# Refitting a minibinder to a Mycetocola Hpt domain

A phenylalanine lay among leucines and a methionine on the helical face of the target, an Hpt domain-containing protein from Mycetocola, with charged side chains nearby. The starting binder, 63 residues long, met this face with three helices.

Target: MVNTPLITTTHPDDTGHPPLLDPAALDSLLDSLESDESALDGFVARFMGHWPARLQRAELSIRSLDTVAAQDCALSIKVAAQMVGAMQLAAYGAALESLARTGRLHEAEPFLPALQAVGDATLRELAVLRKLDLAA

Starting binder: NEESEENRIAFEIIKIAFSALRSMSISPKEKREILKEISEYLKKHTRSENAREDLSDLIEAFQ

Co-folded model of the target and the binder:
Amino acid sequence: MVNTPLITTTHPDDTGHPPLLDPAALDSLLDSLESDESALDGFVARFMGHWPARLQRAELSIRSLDTVAAQDCALSIKVAAQMVGAMQLAAYGAALESLARTGRLHEAEPFLPALQAVGDATLRELAVLRKLDLAA
Amino acid sequence: NEESEENRIAFEIIKIAFSALRSMSISPKEKREILKEISEYLKKHTRSENAREDLSDLIEAFQ
Repeated sequence: MVNTPLITTTHPDDTGHPPLLDPAALDSLLDSLESDESALDGFVARFMGHWPARLQRAELSIRSLDTVAAQDCALSIKVAAQMVGAMQLAAYGAALESLARTGRLHEAEPFLPALQAVGDATLRELAVLRKLDLAA
Repeated sequence: NEESEENRIAFEIIKIAFSALRSMSISPKEKREILKEISEYLKKHTRSENAREDLSDLIEAFQ
């Protein structure tokens, strides 16, 4: 409830603000992979490798007002982000999917700079957390 | 719009499966096999290239 914004951006606590990256999601995924660290790191690396093209498809579909393509891309962002614990990125995916599904895609373009920034930050944090190389 | 709705439902199914299996008292091996089977089924039924890409990544991880 305090109006001290510094705290709300870094913690997955009771503030309701999603964290950039929630490591518990990776722990859960690792359990579903029989604790196979190589399989987990492979999945994370594929997520990171797909991000630039995924962002480009989102940008294209939103700028061209292609509702079907935008909804599909936003859903893909949401699901993939949830699996690696990228909760802020998942929230953007969910919001964009909602705009597309409810006939409000024309409102989505202003979100693209933030989508890129949050995605880039997510990749940097995943790279640090799993000791993976960034592609660019 | 039917294709978009089908893809949305497919993604909801995989999300629910992850959540449900996390809470169940079954072995990690069984969880992995079930998630692989669900992912393979959904991939056969999706028309979306994005969804197929995501599901392929999951299938590869669960092998």

The structures and binding effects here, however plausible, were only predicted, never measured. Each round put two mutations into the incumbent, the best binder so far, so neither mutation was tested alone.

## Histidine in place of Arg8, asparagine in place of Glu12

The His8 and Asn12 change was predicted to hurt binding. Histidine kept arginine's packing against target Leu75, while Asn12 lost a glancing contact with target Lys78. Removing an acid near that lysine may have cost some attraction. The starting binder stayed.

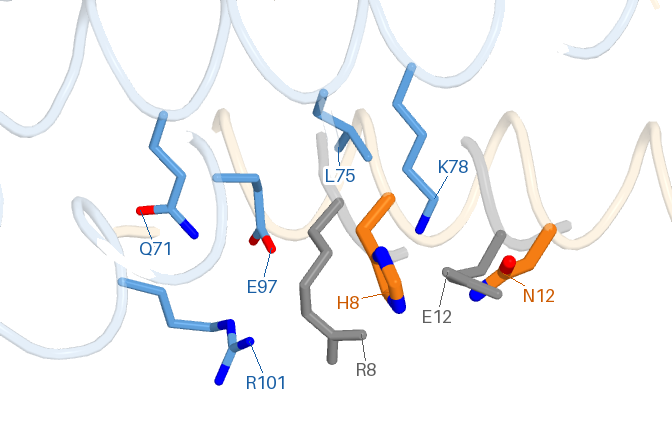
His8 and Asn12 near target Leu75 and Lys78, with old side chains gray, new ones orange and target residues blue. Throughout, dashed lines are the polar contacts of just the one model drawn; the description keeps to bonds found in a majority of the models.

## Glutamate in place of Ile14, glutamine in place of Lys29

As I read the prediction, this pair was a large loss, with no reliable bound arrangement. Binder Ile14 had grazed target Met83, a greasy neighbor probably unsuited to a charge, and Lys29 had rested against target Glu34.

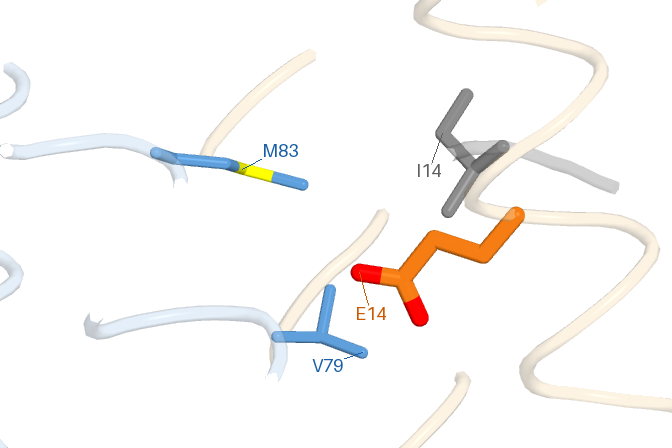
Glu14 beside target Val79 and Met83.

## Glutamine in place of Lys29, proline in place of Ala61

With Gln29 and Pro61, the binder was expected to bind far more weakly and could not be placed with confidence. Besides giving up the lysine by target Glu34, it may have distorted its third helix, where Ala61 had met target Phe43.

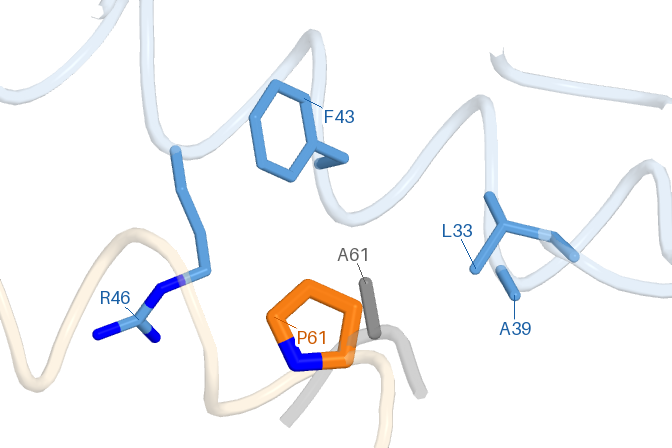
Pro61 near target Phe43 and Arg46.

## Glutamate in place of Leu35, arginine in place of Glu60

This change hurt predicted binding badly, leaving the docking uncertain. Binder Glu60 had lain against target Arg46, so arginine plausibly brought repulsion. Leu35 had only brushed target Ser32 and may have mattered more to the binder's fold.

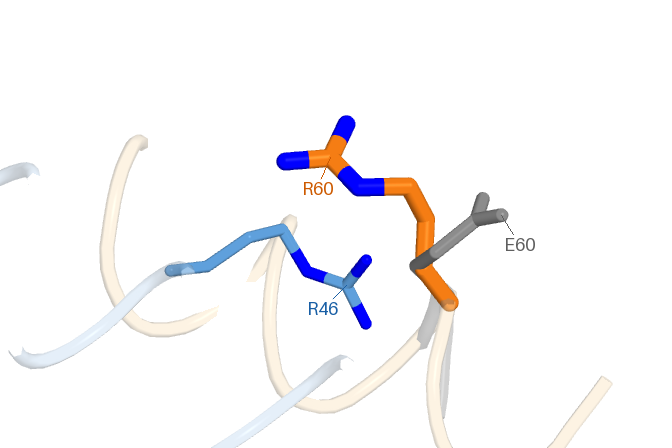
Arg60 beside target Arg46.

## Leucine in place of Ser4, tyrosine in place of Ser48

Leu4 with Tyr48 was a heavy computed loss, with no dependable complex. Binder Ser4 had skimmed target Val68 and Gln71. Ser48, in a loop, had hydrogen-bonded to target Asp72, a geometry the much longer tyrosine probably could not reproduce.

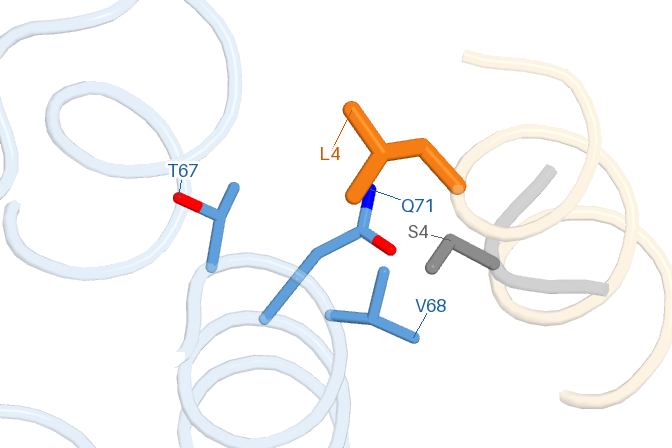
Leu4 near target Val68 and Gln71.

## Lysine in place of Arg8, lysine in place of Ala61

Given these lysines, the binder was predicted to hold much less strongly, in no clear orientation. The first preserved the charge beside target Leu75. I suspected the second, which put a long, charged chain where a methyl had met target Phe43.

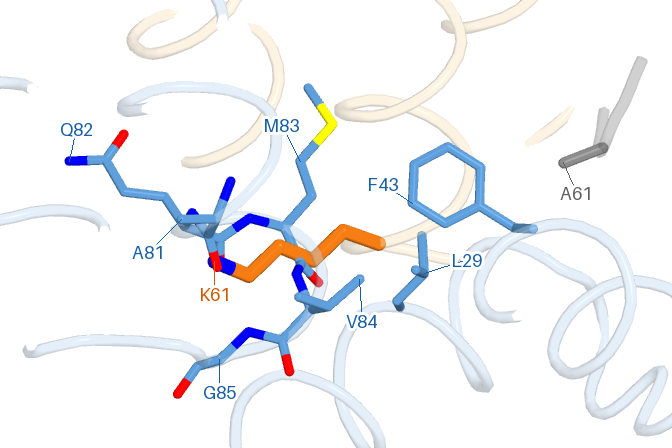
Lys61 near target Phe43 and Met83, with the variant laid onto the earlier design's pose.

## Valine in place of Asn7, aspartate in place of Phe11

The Val7 and Asp11 change sharply weakened modelled binding, and no convincing complex emerged. Valine could not replace asparagine's hydrogen bond to target Asp72. Aspartate substituted a small charged group for a ring that had covered target Leu75, Ser76 and Val79.

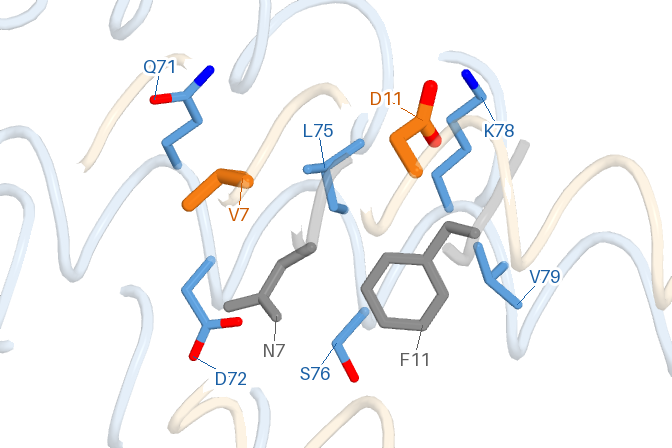
Val7 and Asp11 by target Asp72, Leu75, Ser76 and Val79.

## Serine in place of Asn1, lysine in place of Ser25

This pair looked like a non-event for predicted binding, and the incumbent stayed. Binder position 1 still grazed target Val68, and position 25 had no stable partner before or after. A hydrogen bond from binder Arg22 to target Ser28 disappeared at no evident cost.

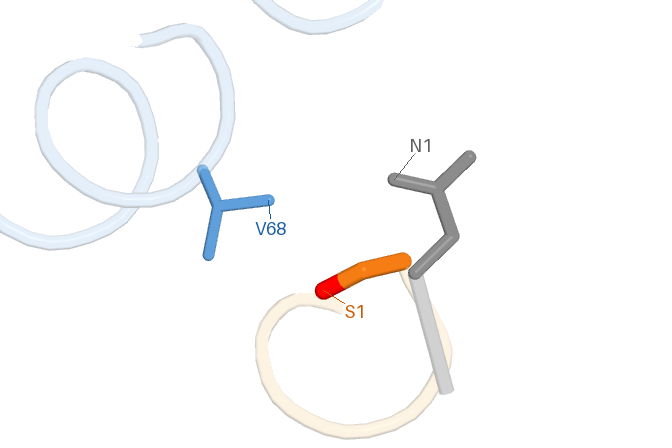
Ser1 near target Val68.

## Tryptophan in place of Phe18, tyrosine in place of Arg32

With Trp18 and Tyr32, far weaker binding was expected, and the placement was unreliable. Binder Arg32 had formed salt bridges with target Glu34 and Asp36, which tyrosine could not, and had bonded to the backbone of target Leu33. Tryptophan may also have crowded target Leu29, which Phe18 had touched.

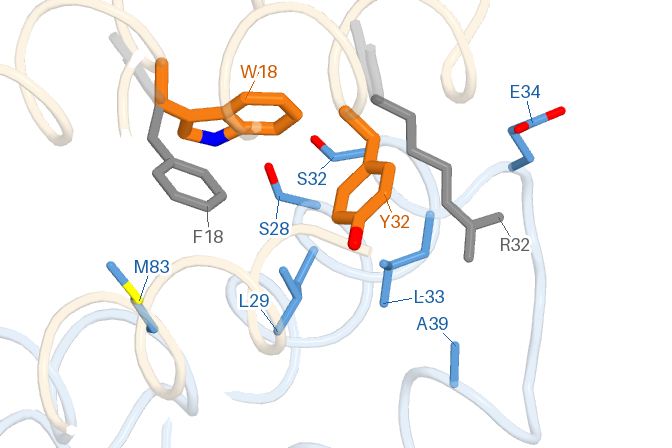
Trp18 and Tyr32 near target Leu29, Leu33 and Glu34, with the variant laid onto the earlier design's pose.

## Tyrosine in place of Arg8, methionine in place of Leu58

This change greatly hurt computed binding. Yet Tyr8 still met target Leu75, and Met58 still met target Phe43 and Met83. Only the bond from binder Arg22 to target Ser28 went, which had seemed harmless before, so the contacts did not explain the drop.

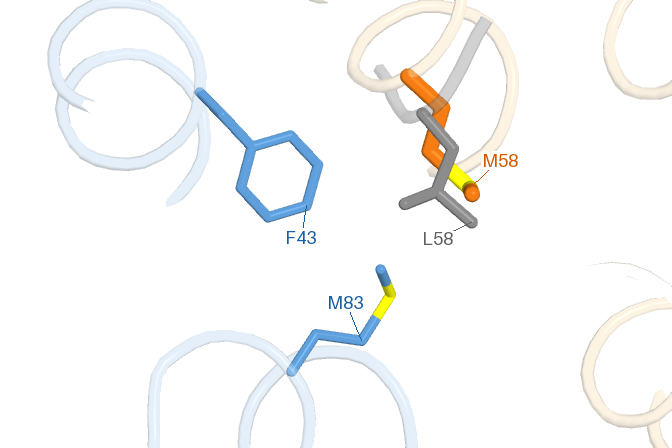
Met58 against target Phe43 and Met83.

## Glutamate in place of Arg8, tyrosine in place of Arg22

To my eye, Glu8 with Tyr22 was a major predicted loss. Glutamate scarcely reached target Leu75, and tyrosine lost arginine's bond to target Ser28. The second helix also seemed to loosen: binder Lys31 lost its salt bridge to target Asp31, and Arg32 its packing on target Leu33 and Glu34.

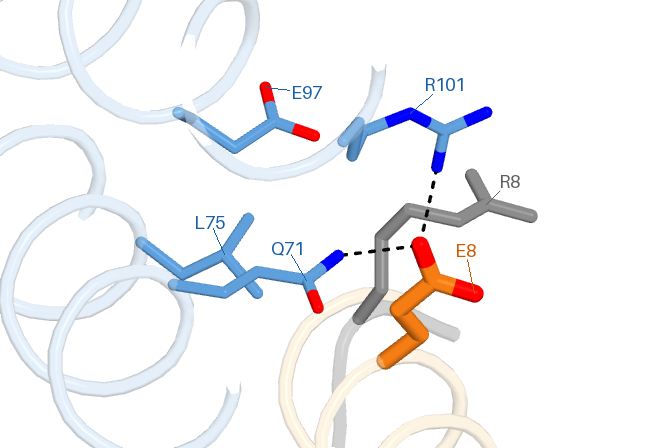
Glu8 near target Leu75, Glu97 and Arg101.

## Serine in place of Asn7, tryptophan in place of Phe62

Carrying Ser7 and Trp62, the binder was modelled to bind much less strongly. Serine lost the hydrogen bond to target Asp72, while tryptophan kept the contact with target Leu33. Binder Arg8 and Phe11 both left target Leu75, suggesting a shift of the first helix that new contacts elsewhere did not repay.

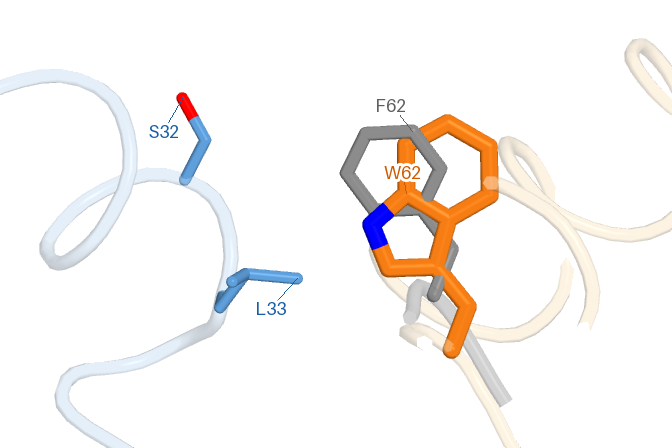
Trp62 beside target Ser32 and Leu33.

## Alanine in place of Asp57, lysine in place of Ala61

The Ala57 and Lys61 change was predicted to damage binding severely, and gave no trustworthy complex. Binder Asp57 had made a salt bridge with target Arg46 and a hydrogen bond with target His50. Alanine's methyl offered neither, and lysine again threatened the fit against target Phe43.

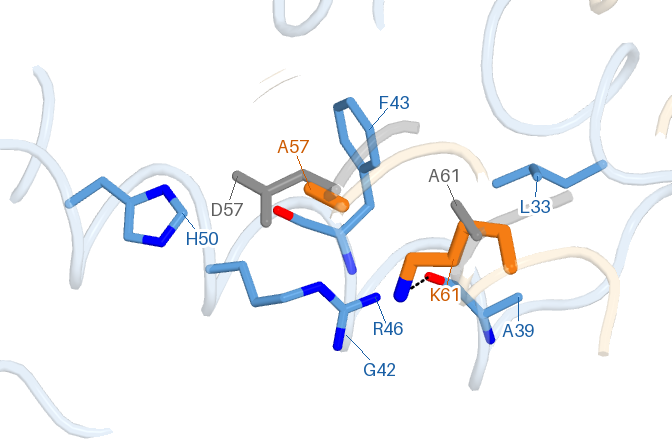
Ala57 and Lys61 near target Phe43, Arg46 and His50.

## Lysine in place of Ser48, glutamine in place of Asp57

This pair was another large computed loss, with the docking unresolved. Glutamine lacked the charge that had paired with target Arg46. Lysine might have complemented target Asp72, but was perhaps too long for serine's place.

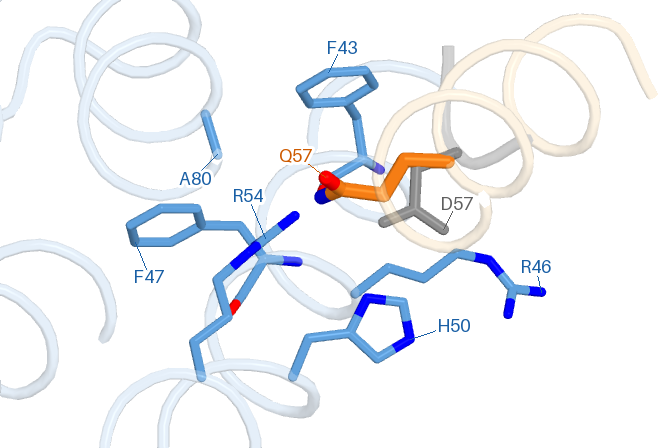
Gln57 near target Arg46, His50 and Arg54.

## Serine in place of Ile14, aspartate in place of Ser48

With Ser14 and Asp48, binding was expected to be far weaker, and no clear placement emerged. Serine removed hydrophobic bulk near target Met83, while aspartate set an acid where a hydroxyl had bonded to target Asp72, probably repelling it.

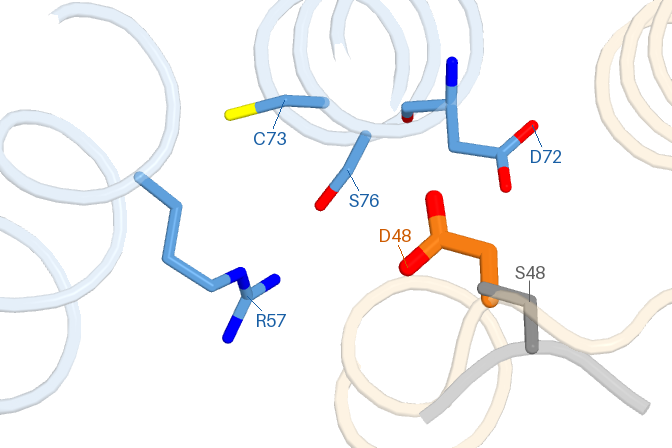
Asp48 near target Asp72 and Arg57.

## Glutamate in place of Lys15, isoleucine in place of Leu21

This change greatly helped predicted binding and became the incumbent. Binder Lys15 had sat close to the like charge of target Lys78. Glutamate formed a salt bridge there, packed against target Val79 and Gln82, and hydrogen-bonded to the latter.

Position 21 had no lasting target contact either way, so I inferred that the charge reversal mattered most. Binder Ile14 also reached target Val79, and Phe62 reached target Ser32, though Phe18 left target Leu29.

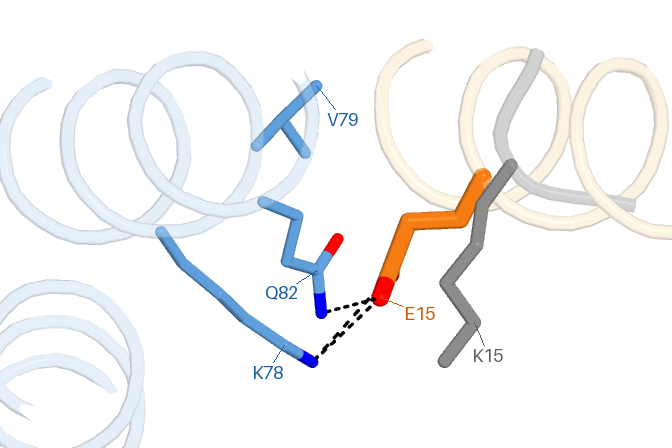
Glu15 with target Lys78, Val79 and Gln82.

## Glutamine in place of Ser4, lysine in place of Arg8

Against the new incumbent, I read this pair as a predicted draw, and it was not kept. Gln4 gained packing on target Val68 and Gln71 and a hydrogen bond to the latter. Lys8 still met target Leu75 but lay near the like-charged target Arg101, and binder Asn7 lost its bond to target Asp72. Gains and costs may have cancelled.

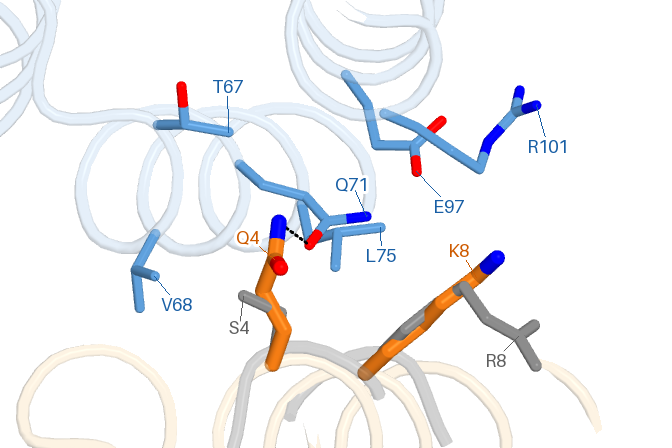
Gln4 and Lys8 near target Val68, Gln71, Leu75 and Arg101.

## Glycine in place of Ile14, tryptophan in place of Phe62

Given Gly14 and Trp62, the binder was predicted to bind far less strongly, without a credible bound position. Glycine removed the side chain lying on target Val79 and may have destabilized the helix. Tryptophan enlarged a ring already touching target Ser32 and Leu33.

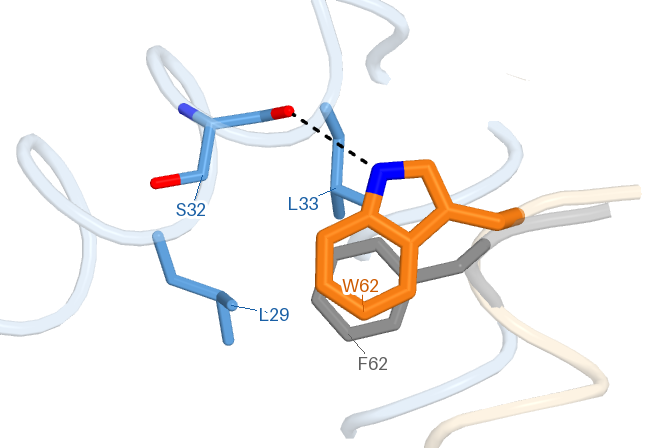
Trp62 near target Leu29, Ser32 and Leu33.

## Tryptophan in place of Phe11, tyrosine in place of Phe18

The Trp11 and Tyr18 change helped modelled binding and was kept. Tryptophan preserved the packing on target Leu75, Ser76 and Val79 and added a hydrogen bond to target Asp72, presumably through its ring NH. Tyrosine kept target Met83 and regained target Leu29.

Binder Pro28, Lys31 and Phe62 also gained contacts, apparently outweighing the loss of Ile14's packing on target Val79 and of the hydrogen bonds from Asn7 and Glu15.

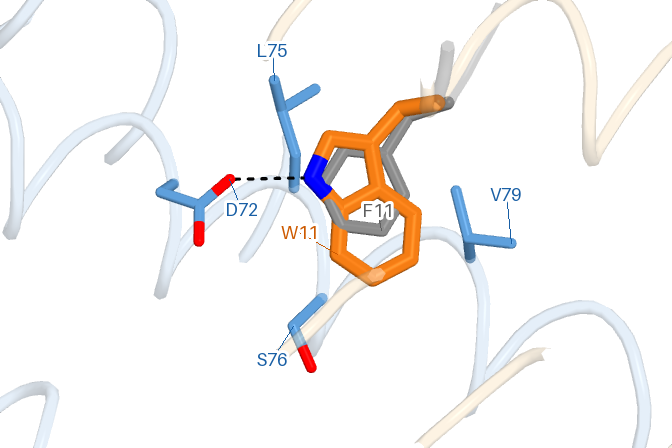
Trp11 against target Asp72, Leu75, Ser76 and Val79.

## What the target wanted

The best design carried Trp11, Glu15, Tyr18 and Ile21. It was predicted to bind far better than the start, with a confidently modelled interface.

Final binder: NEESEENRIAWEIIEIAYSAIRSMSISPKEKREILKEISEYLKKHTRSENAREDLSDLIEAFQ

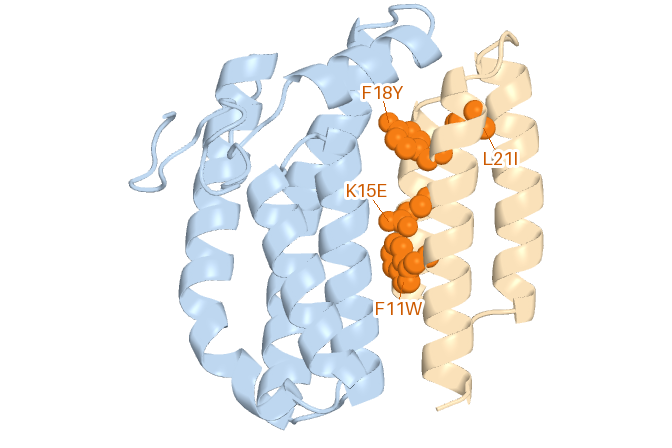
The final complex, with the target pale blue, the binder pale orange and side chains changed from the start as orange spheres.

On the first helix, the predictions favored an acid at binder position 15 facing target Lys78, an aromatic hydrogen-bond donor at 11 spanning target Asp72 to Val79, and a ring at 18 against target Leu29 and Met83. Elsewhere they favored keeping Ser48 by target Asp72, acids at 54, 57 and 60 facing target Arg54, His50 and Arg46, and the nonpolar Leu58, Ala61 and Phe62 around target Phe43 and Leu33.

They argued against like charges across the interface, stripping hydrophobic bulk from binder positions 11 or 14, lysine or proline at 61, and tryptophan at 62. Because the mutations came in pairs, each of these preferences remained an inference.